# Designing a minibinder against TraD

The surface this binder covers is a largely helical stretch of the conjugal transfer protein TraD from Hyphomicrobiales, where arginines and lysines surround a small nonpolar patch.

Target sequence: MHERRYRASQTEARKKDAREKIQLGGLVVKAGLRSADRAVILGALIDAAARLSDATERARLAAIGKAIFDNDSEETDAADRTGDDDVGSRSGAPGD

Starting binder, 86 residues: SEEEEEEADDLLFSKLIDEFFAINAKFNDKVRKNGGKASKKIKKQYKSDFKAFSKKFQKLIEKTGDEELEEIFDLQEDVYGANLSQ

Structure prediction before any mutation:
Amino acid sequence: MHERRYRASQTEARKKDAREKIQLGGLVVKAGLRSADRAVILGALIDAAARLSDATERARLAAIGKAIFDNDSEETDAADRTGDDDVGSRSGAPGD
Amino acid sequence: SEEEEEEADDLLFSKLIDEFFAINAKFNDKVRKNGGKASKKIKKQYKSDFKAFSKKFQKLIEKTGDEELEEIFDLQEDVYGANLSQ
Repeated sequence: MHERRYRASQTEARKKDAREKIQLGGLVVKAGLRSADRAVILGALIDAAARLSDATERARLAAIGKAIFDNDSEETDAADRTGDDDVGSRSGAPGD
Repeated sequence: SEEEEEEADDLLFSKLIDEFFAINAKFNDKVRKNGGKASKKIKKQYKSDFKAFSKKFQKLIEKTGDEELEEIFDLQEDVYGANLSQ
């Protein structure tokens, strides 16, 4: 009984871990680092992490990331305006 | 026994997750060593590796009926498609 519950808890933790790792990998790709040397990727992340105790630095990085996330949504719409697929370019102006 | 079957499924899940990351690491290393270009040969090997992986992972999904594995597999397919697009 206890061993079965411990194993089930372990299984759920592994699934959560796998999902999170895959999703975090997506952020590395969004940062343009897909084919960079893995040591360079890790080094860049460690370097940035060393400054995260500074609330101003955290806010600065969050703003950069948010701009990329917002730009991806707007680029889906704006791709229609620059000759790409049109899913949301029914207006030539930003209206969303 | 049912307990032995569940343990085997958990071990297989862990092994398949490791395989997924190993396949992608191998692909990315080859692309990097090829000047950042995913050649036709590099993509062909990657397609073969992912196909073999995906058959095993889908069998685990079918056997367990686990929706969380389906969600994980959806993420894995997104990674695969993105890698082929470069």

All structures and binding effects here are predicted by computation, and none is an experimental finding. Each candidate is made from, and compared with, the working design, the best so far. Substitutions carry forward only where stated.

## Helix 3 and the ends of helix 1

Problem: Binder Glu68, in helix 3, lies against target Lys15 and forms a salt bridge with Arg19, but sits near the like-charged Glu12. Is E68L worth making?

Solution: Probably not; binding is predicted to fall. No reliable bound structure emerges, but losing the salt bridge may cost more than relieving the repulsion gains.

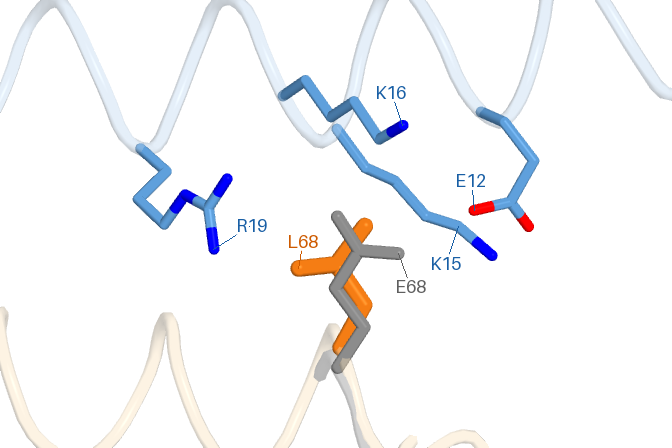
E68L beside target Glu12, Lys15 and Arg19, with the old side chain gray, the new one orange and target residues blue. In every panel, a dashed line is a polar contact in that particular model; some don't hold up in repeat predictions, and the text doesn't count them.

Problem: Binder Glu68 pairs with target Arg19, which nearby binder Glu71 only brushes, while the binder's terminal Gln86 grazes target Arg34 and Ser35. Is E68F+E71D+Q86I a good or bad idea?

Solution: A bad idea, as modelled binding drops. The binder's placement is uncertain. Charge loss at position 68 is again a suspect, though the other substitutions may contribute.

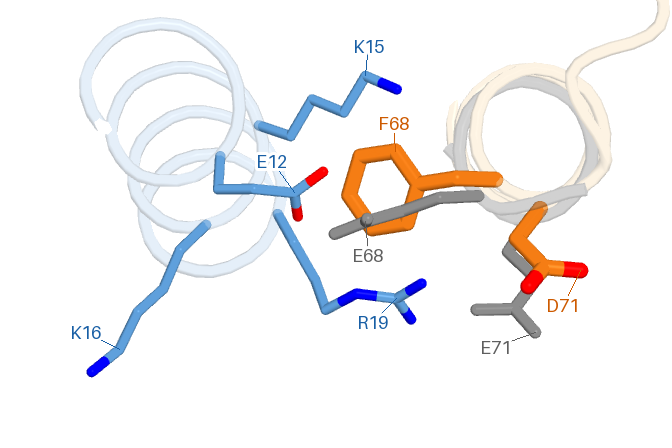
E68F+E71D near target Glu12, Lys15 and Arg19.

Problem: Binder Glu3, in helix 1, pairs with target Arg7, while Lys56, in helix 2, has no lasting target contact. Might E3D+K56S bind more poorly?

Solution: No; predicted binding is similar. Asp3 keeps the salt bridge and Ser56 stays off the target, suggesting that either acid serves at position 3.

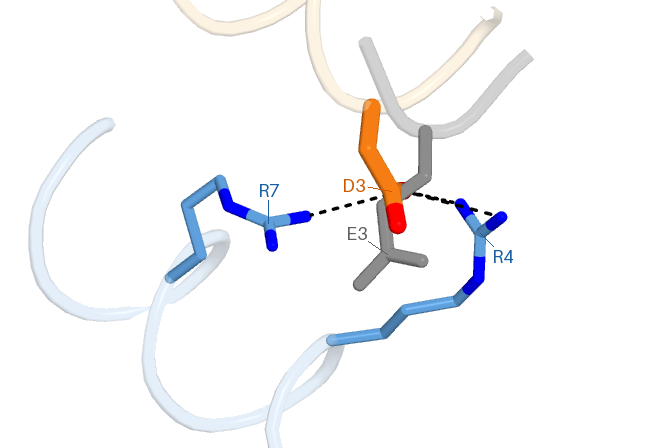
E3D near target Arg4 and Arg7.

Problem: Binder Val31, late in helix 1, just reaches target Ser35. Is V31I worthwhile?

Solution: Not for binding; no change is expected. Ile31 skims target Arg34 and Ser35, probably too lightly to matter.

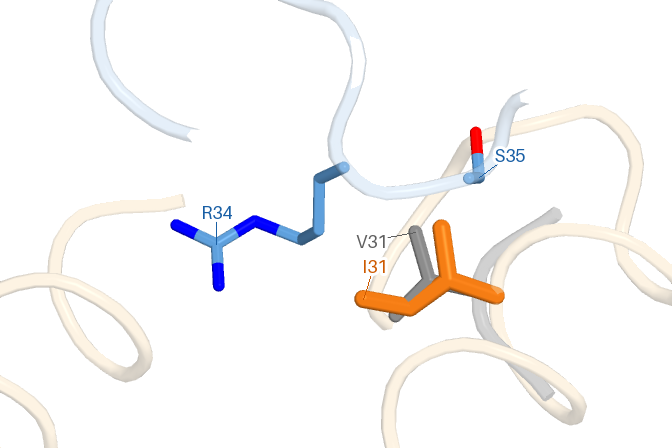
V31I near target Arg34 and Ser35, with the old binder overlaid on the new pose.

## Along the target's basic helix

Problem: In binder helix 1, Asp10 hydrogen-bonds to target Thr11 and pairs with Arg14, Ser14 grazes that arginine, and Phe21 rests on target Lys21 and Ile22. Good idea or bad: D10W+S14L+F21E?

Solution: Bad; predicted binding weakens, with no dependable pose. Losing a salt bridge, aromatic packing or both could be responsible.

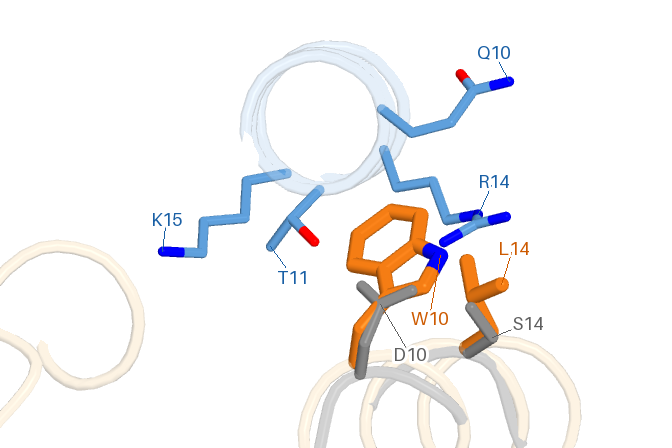
D10W+S14L overlaid on the earlier pose, near target Thr11 and Arg14.

Problem: In binder helix 3, Glu68 contacts target Lys15 and Arg19, and Ala82 scarcely meets target Arg34. Might E68D+A82L weaken binding?

Solution: No; it is predicted to bind far better and becomes the working design. The binder shifts, and Asp68 forms a salt bridge with target Lys15, while Leu82 only brushes target Arg34. The shorter acid may fit this basic site better, but neither substitution is tested alone.

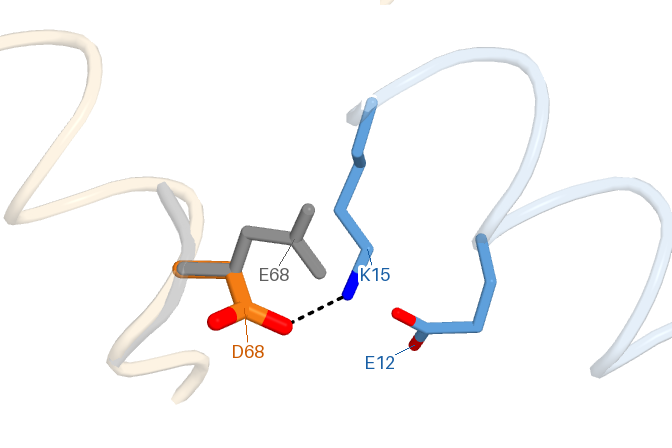
E68D near target Glu12 and Lys15, with the old binder overlaid on the new pose.

## The target's loop and nonpolar patch

Problem: In binder helix 1, Glu3 now grazes target Arg7, and Asn28 hydrogen-bonds to target Ser35 and the Arg34 backbone. Is E3R+N28W worth it?

Solution: Probably not; weaker binding is predicted. In a shifted pose, Arg3 sits near target Arg7, and Trp28 leans on target Val29 and Arg34 without those hydrogen bonds. Charge repulsion and lost polar contacts may both hurt.

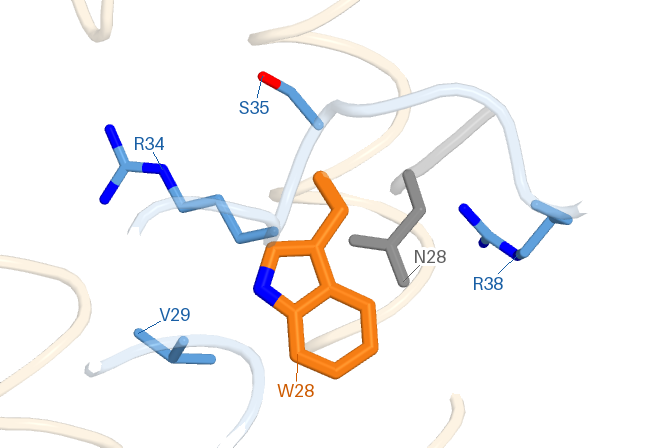
N28W near target Val29, Arg34 and Ser35.

Problem: The binder's last residue, Gln86, has no steady partner on the target. Is Q86N a good or bad idea?

Solution: Neither, really; computed binding holds steady. Asn86 is equally unengaged, which probably explains why.

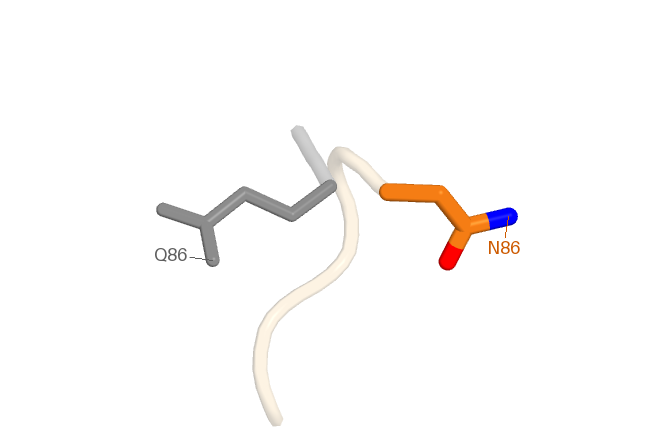
Q86N, with the old binder overlaid on the new pose and no target residue close enough to draw.

Problem: In binder helix 1, Ile17 covers target Ala18, and Asn24 hydrogen-bonds to target Arg34. Might I17K+N24S bind more poorly?

Solution: Yes, far poorer binding is expected, and no trustworthy pose emerges. Lysine plausibly suits a nonpolar spot among positive charges badly, and serine may be too short to keep the hydrogen bond.

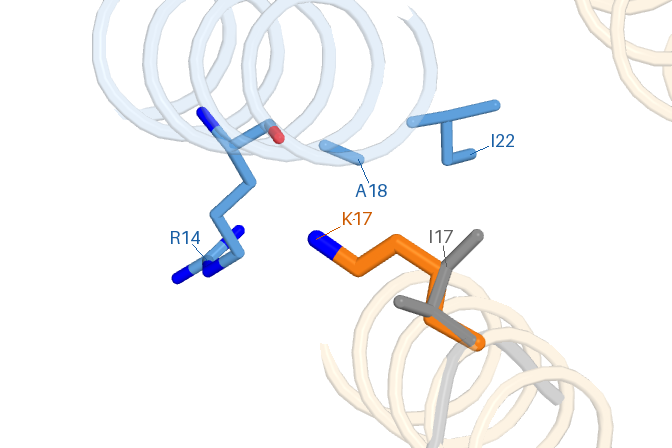
I17K overlaid on the earlier pose, near target Arg14, Ala18 and Ile22.

Problem: Binder Glu3 skims target Arg7, binder Asn24 bonds to target Arg34, and binder Asp68 pairs with target Lys15. Is E3W+N24R+D68W worth making?

Solution: Probably not; a large fall in binding is predicted. The pose is unresolved, but removing acids and adding arginine likely works against so basic a surface.

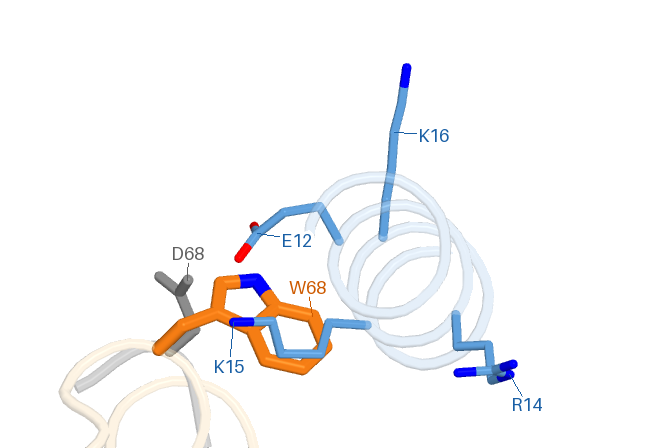
D68W overlaid on the earlier pose, near target Glu12 and Lys15.

Problem: Binder Asp10 engages target Thr11 and Arg14, and binder Phe21 covers target Lys21 and Ile22. Tyr80, in helix 3, lies against target Ile22, Gly26 and Val29, hydrogen-bonding to the backbone there. Is D10Y+F21V+Y80I a good or bad idea?

Solution: A bad one; modelled affinity drops. Tyr10 keeps only packing against target Thr11, while Val21 and Ile80 lose steady contact. The missing charge and shorter reach may each contribute.

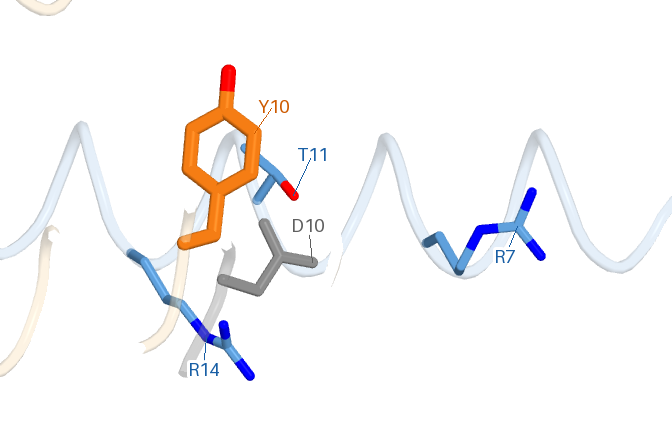
D10Y near target Arg7, Thr11 and Arg14.

## The contact face of helix 3

Problem: Binder Leu75, midway along helix 3, rests on target Ile22 and Gln23. Might L75Y bind less well?

Solution: No; better binding is predicted, and this candidate becomes the working design. Tyr75 keeps those contacts and reaches target Gly26, whose lack of a side chain probably leaves room for the ring.

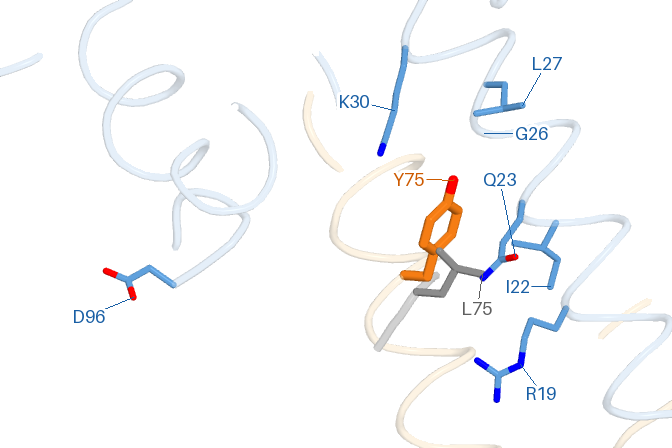
L75Y near target Ile22, Gln23 and Gly26.

Problem: Binder Tyr75 and Tyr80 both cover target Ile22 and Gly26, with Tyr80 also bonding to their backbone. Is Y75Q+Y80W worthwhile?

Solution: Probably not; predicted binding falls sharply. Gln75 lies against target Arg19, Trp80 loses steady contact, and the shifted binder gives up hydrogen bonds to target Arg34 and Ser35. One or both tyrosines may have been steadying the earlier pose.

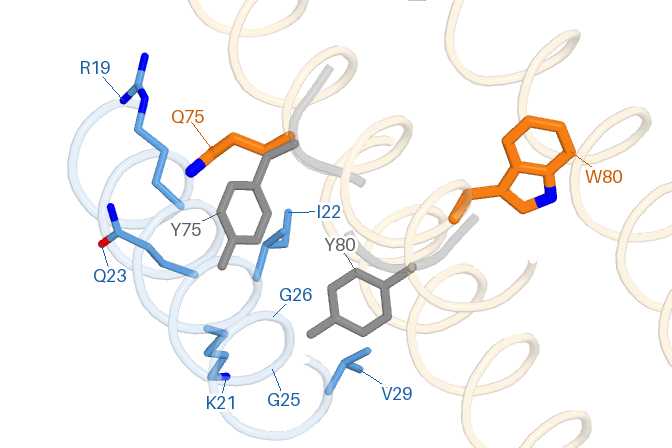
Y75Q+Y80W near target Arg19, Ile22, Gly26 and Val29.

Problem: Binder Val31 now rests on target Ser35, and binder Tyr75 on target Ile22, Gln23 and Gly26, while Asn83, late in helix 3, has no stable partner. Good idea or bad: V31I+Y75L+N83Q?

Solution: Good; predicted affinity rises, and all three substitutions enter the working design. In a shifted pose, Ile31 meets target Arg34 and Ser35, Leu75 meets target Arg19 and Gln23, and Gln83 touches target Val29 and hydrogen-bonds to Arg34. Binder Leu82 now covers target Gly26 and Val29. Since V31I was neutral alone and tyrosine previously beat leucine, the longer Gln83 is a plausible contributor, though the substitutions may depend on each other.

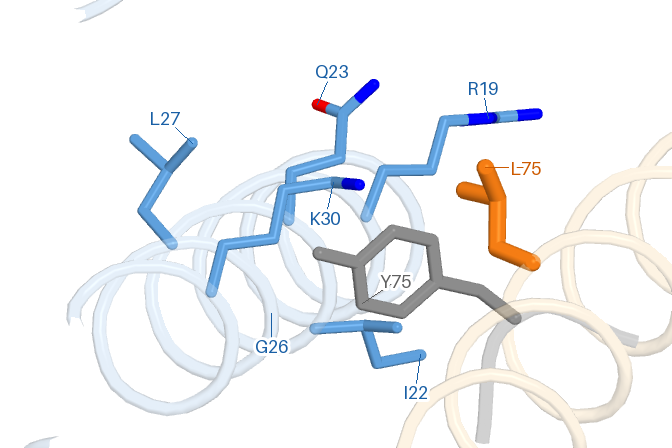
Y75L near target Arg19, Ile22, Gln23 and Gly26.

## The rim of the interface

Problem: Binder Ala25 and Asp29, in helix 1, make no persistent target contact. Might A25E+D29G bind more poorly?

Solution: No; similar binding is expected, probably because Glu25 and Gly29 also stay clear of the target.

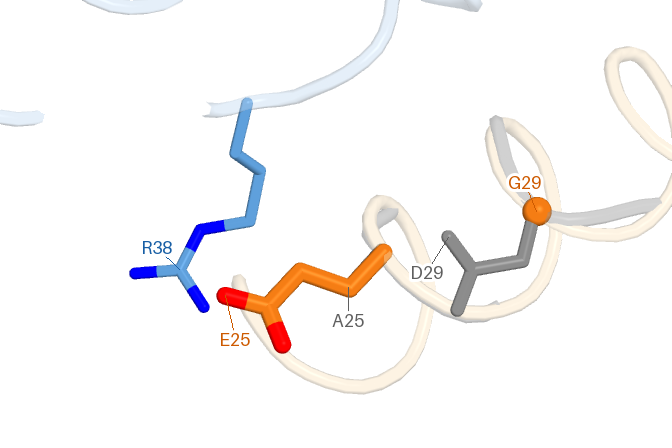
A25E+D29G with target Arg38.

Problem: Binder Asp66, in the loop before helix 3, forms a salt bridge with target Lys15. Is D66W worth it?

Solution: Probably not; a large loss of binding is predicted. Trp66 lies against target Thr11 and Lys15, but the pose shifts, breaking the links from binder Asp68 to target Arg19 and from binder Gln83 to target Arg34. Packing apparently cannot replace the charge pair.

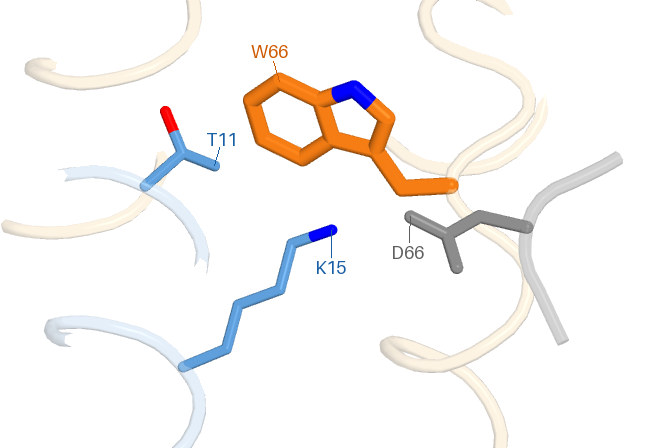
D66W near target Thr11 and Lys15.

## The whole interface

The best design carries V31I+E68D+A82L+N83Q. It is predicted to bind far better than the start, with a confidently modelled interface.

Final sequence: SEEEEEEADDLLFSKLIDEFFAINAKFNDKIRKNGGKASKKIKKQYKSDFKAFSKKFQKLIEKTGDEDLEEIFDLQEDVYGLQLSQ

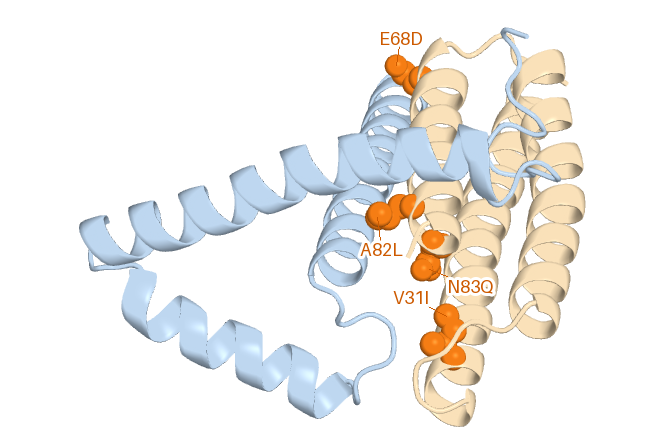
The final complex, with the target pale blue, the binder pale orange and side chains that differ from the start as orange spheres.

The predictions favor acids facing the target's basic helix: binder Asp10 beside target Arg7 and Arg14, and binder Asp66 and Asp68 around target Lys15, with Asp68 finally reaching target Arg19 too. Centrally, they favor keeping the binder's nonpolar Ile17 and Phe21 over target Ala18 and Ile22, along with binder Tyr80, although these are changed only in combinations.

Toward the target's loop, the favored arrangement has nonpolar side chains at binder positions 31 and 82, and a glutamine at 83 bonding to target Arg34. Binder position 75 takes a packing residue, tyrosine or leucine depending on its surroundings. The predictions discourage replacing the binder's acids at 66 or 68 with bulky hydrophobic residues and, less certainly, adding positive charge to the contact face or shrinking its aromatic side chains.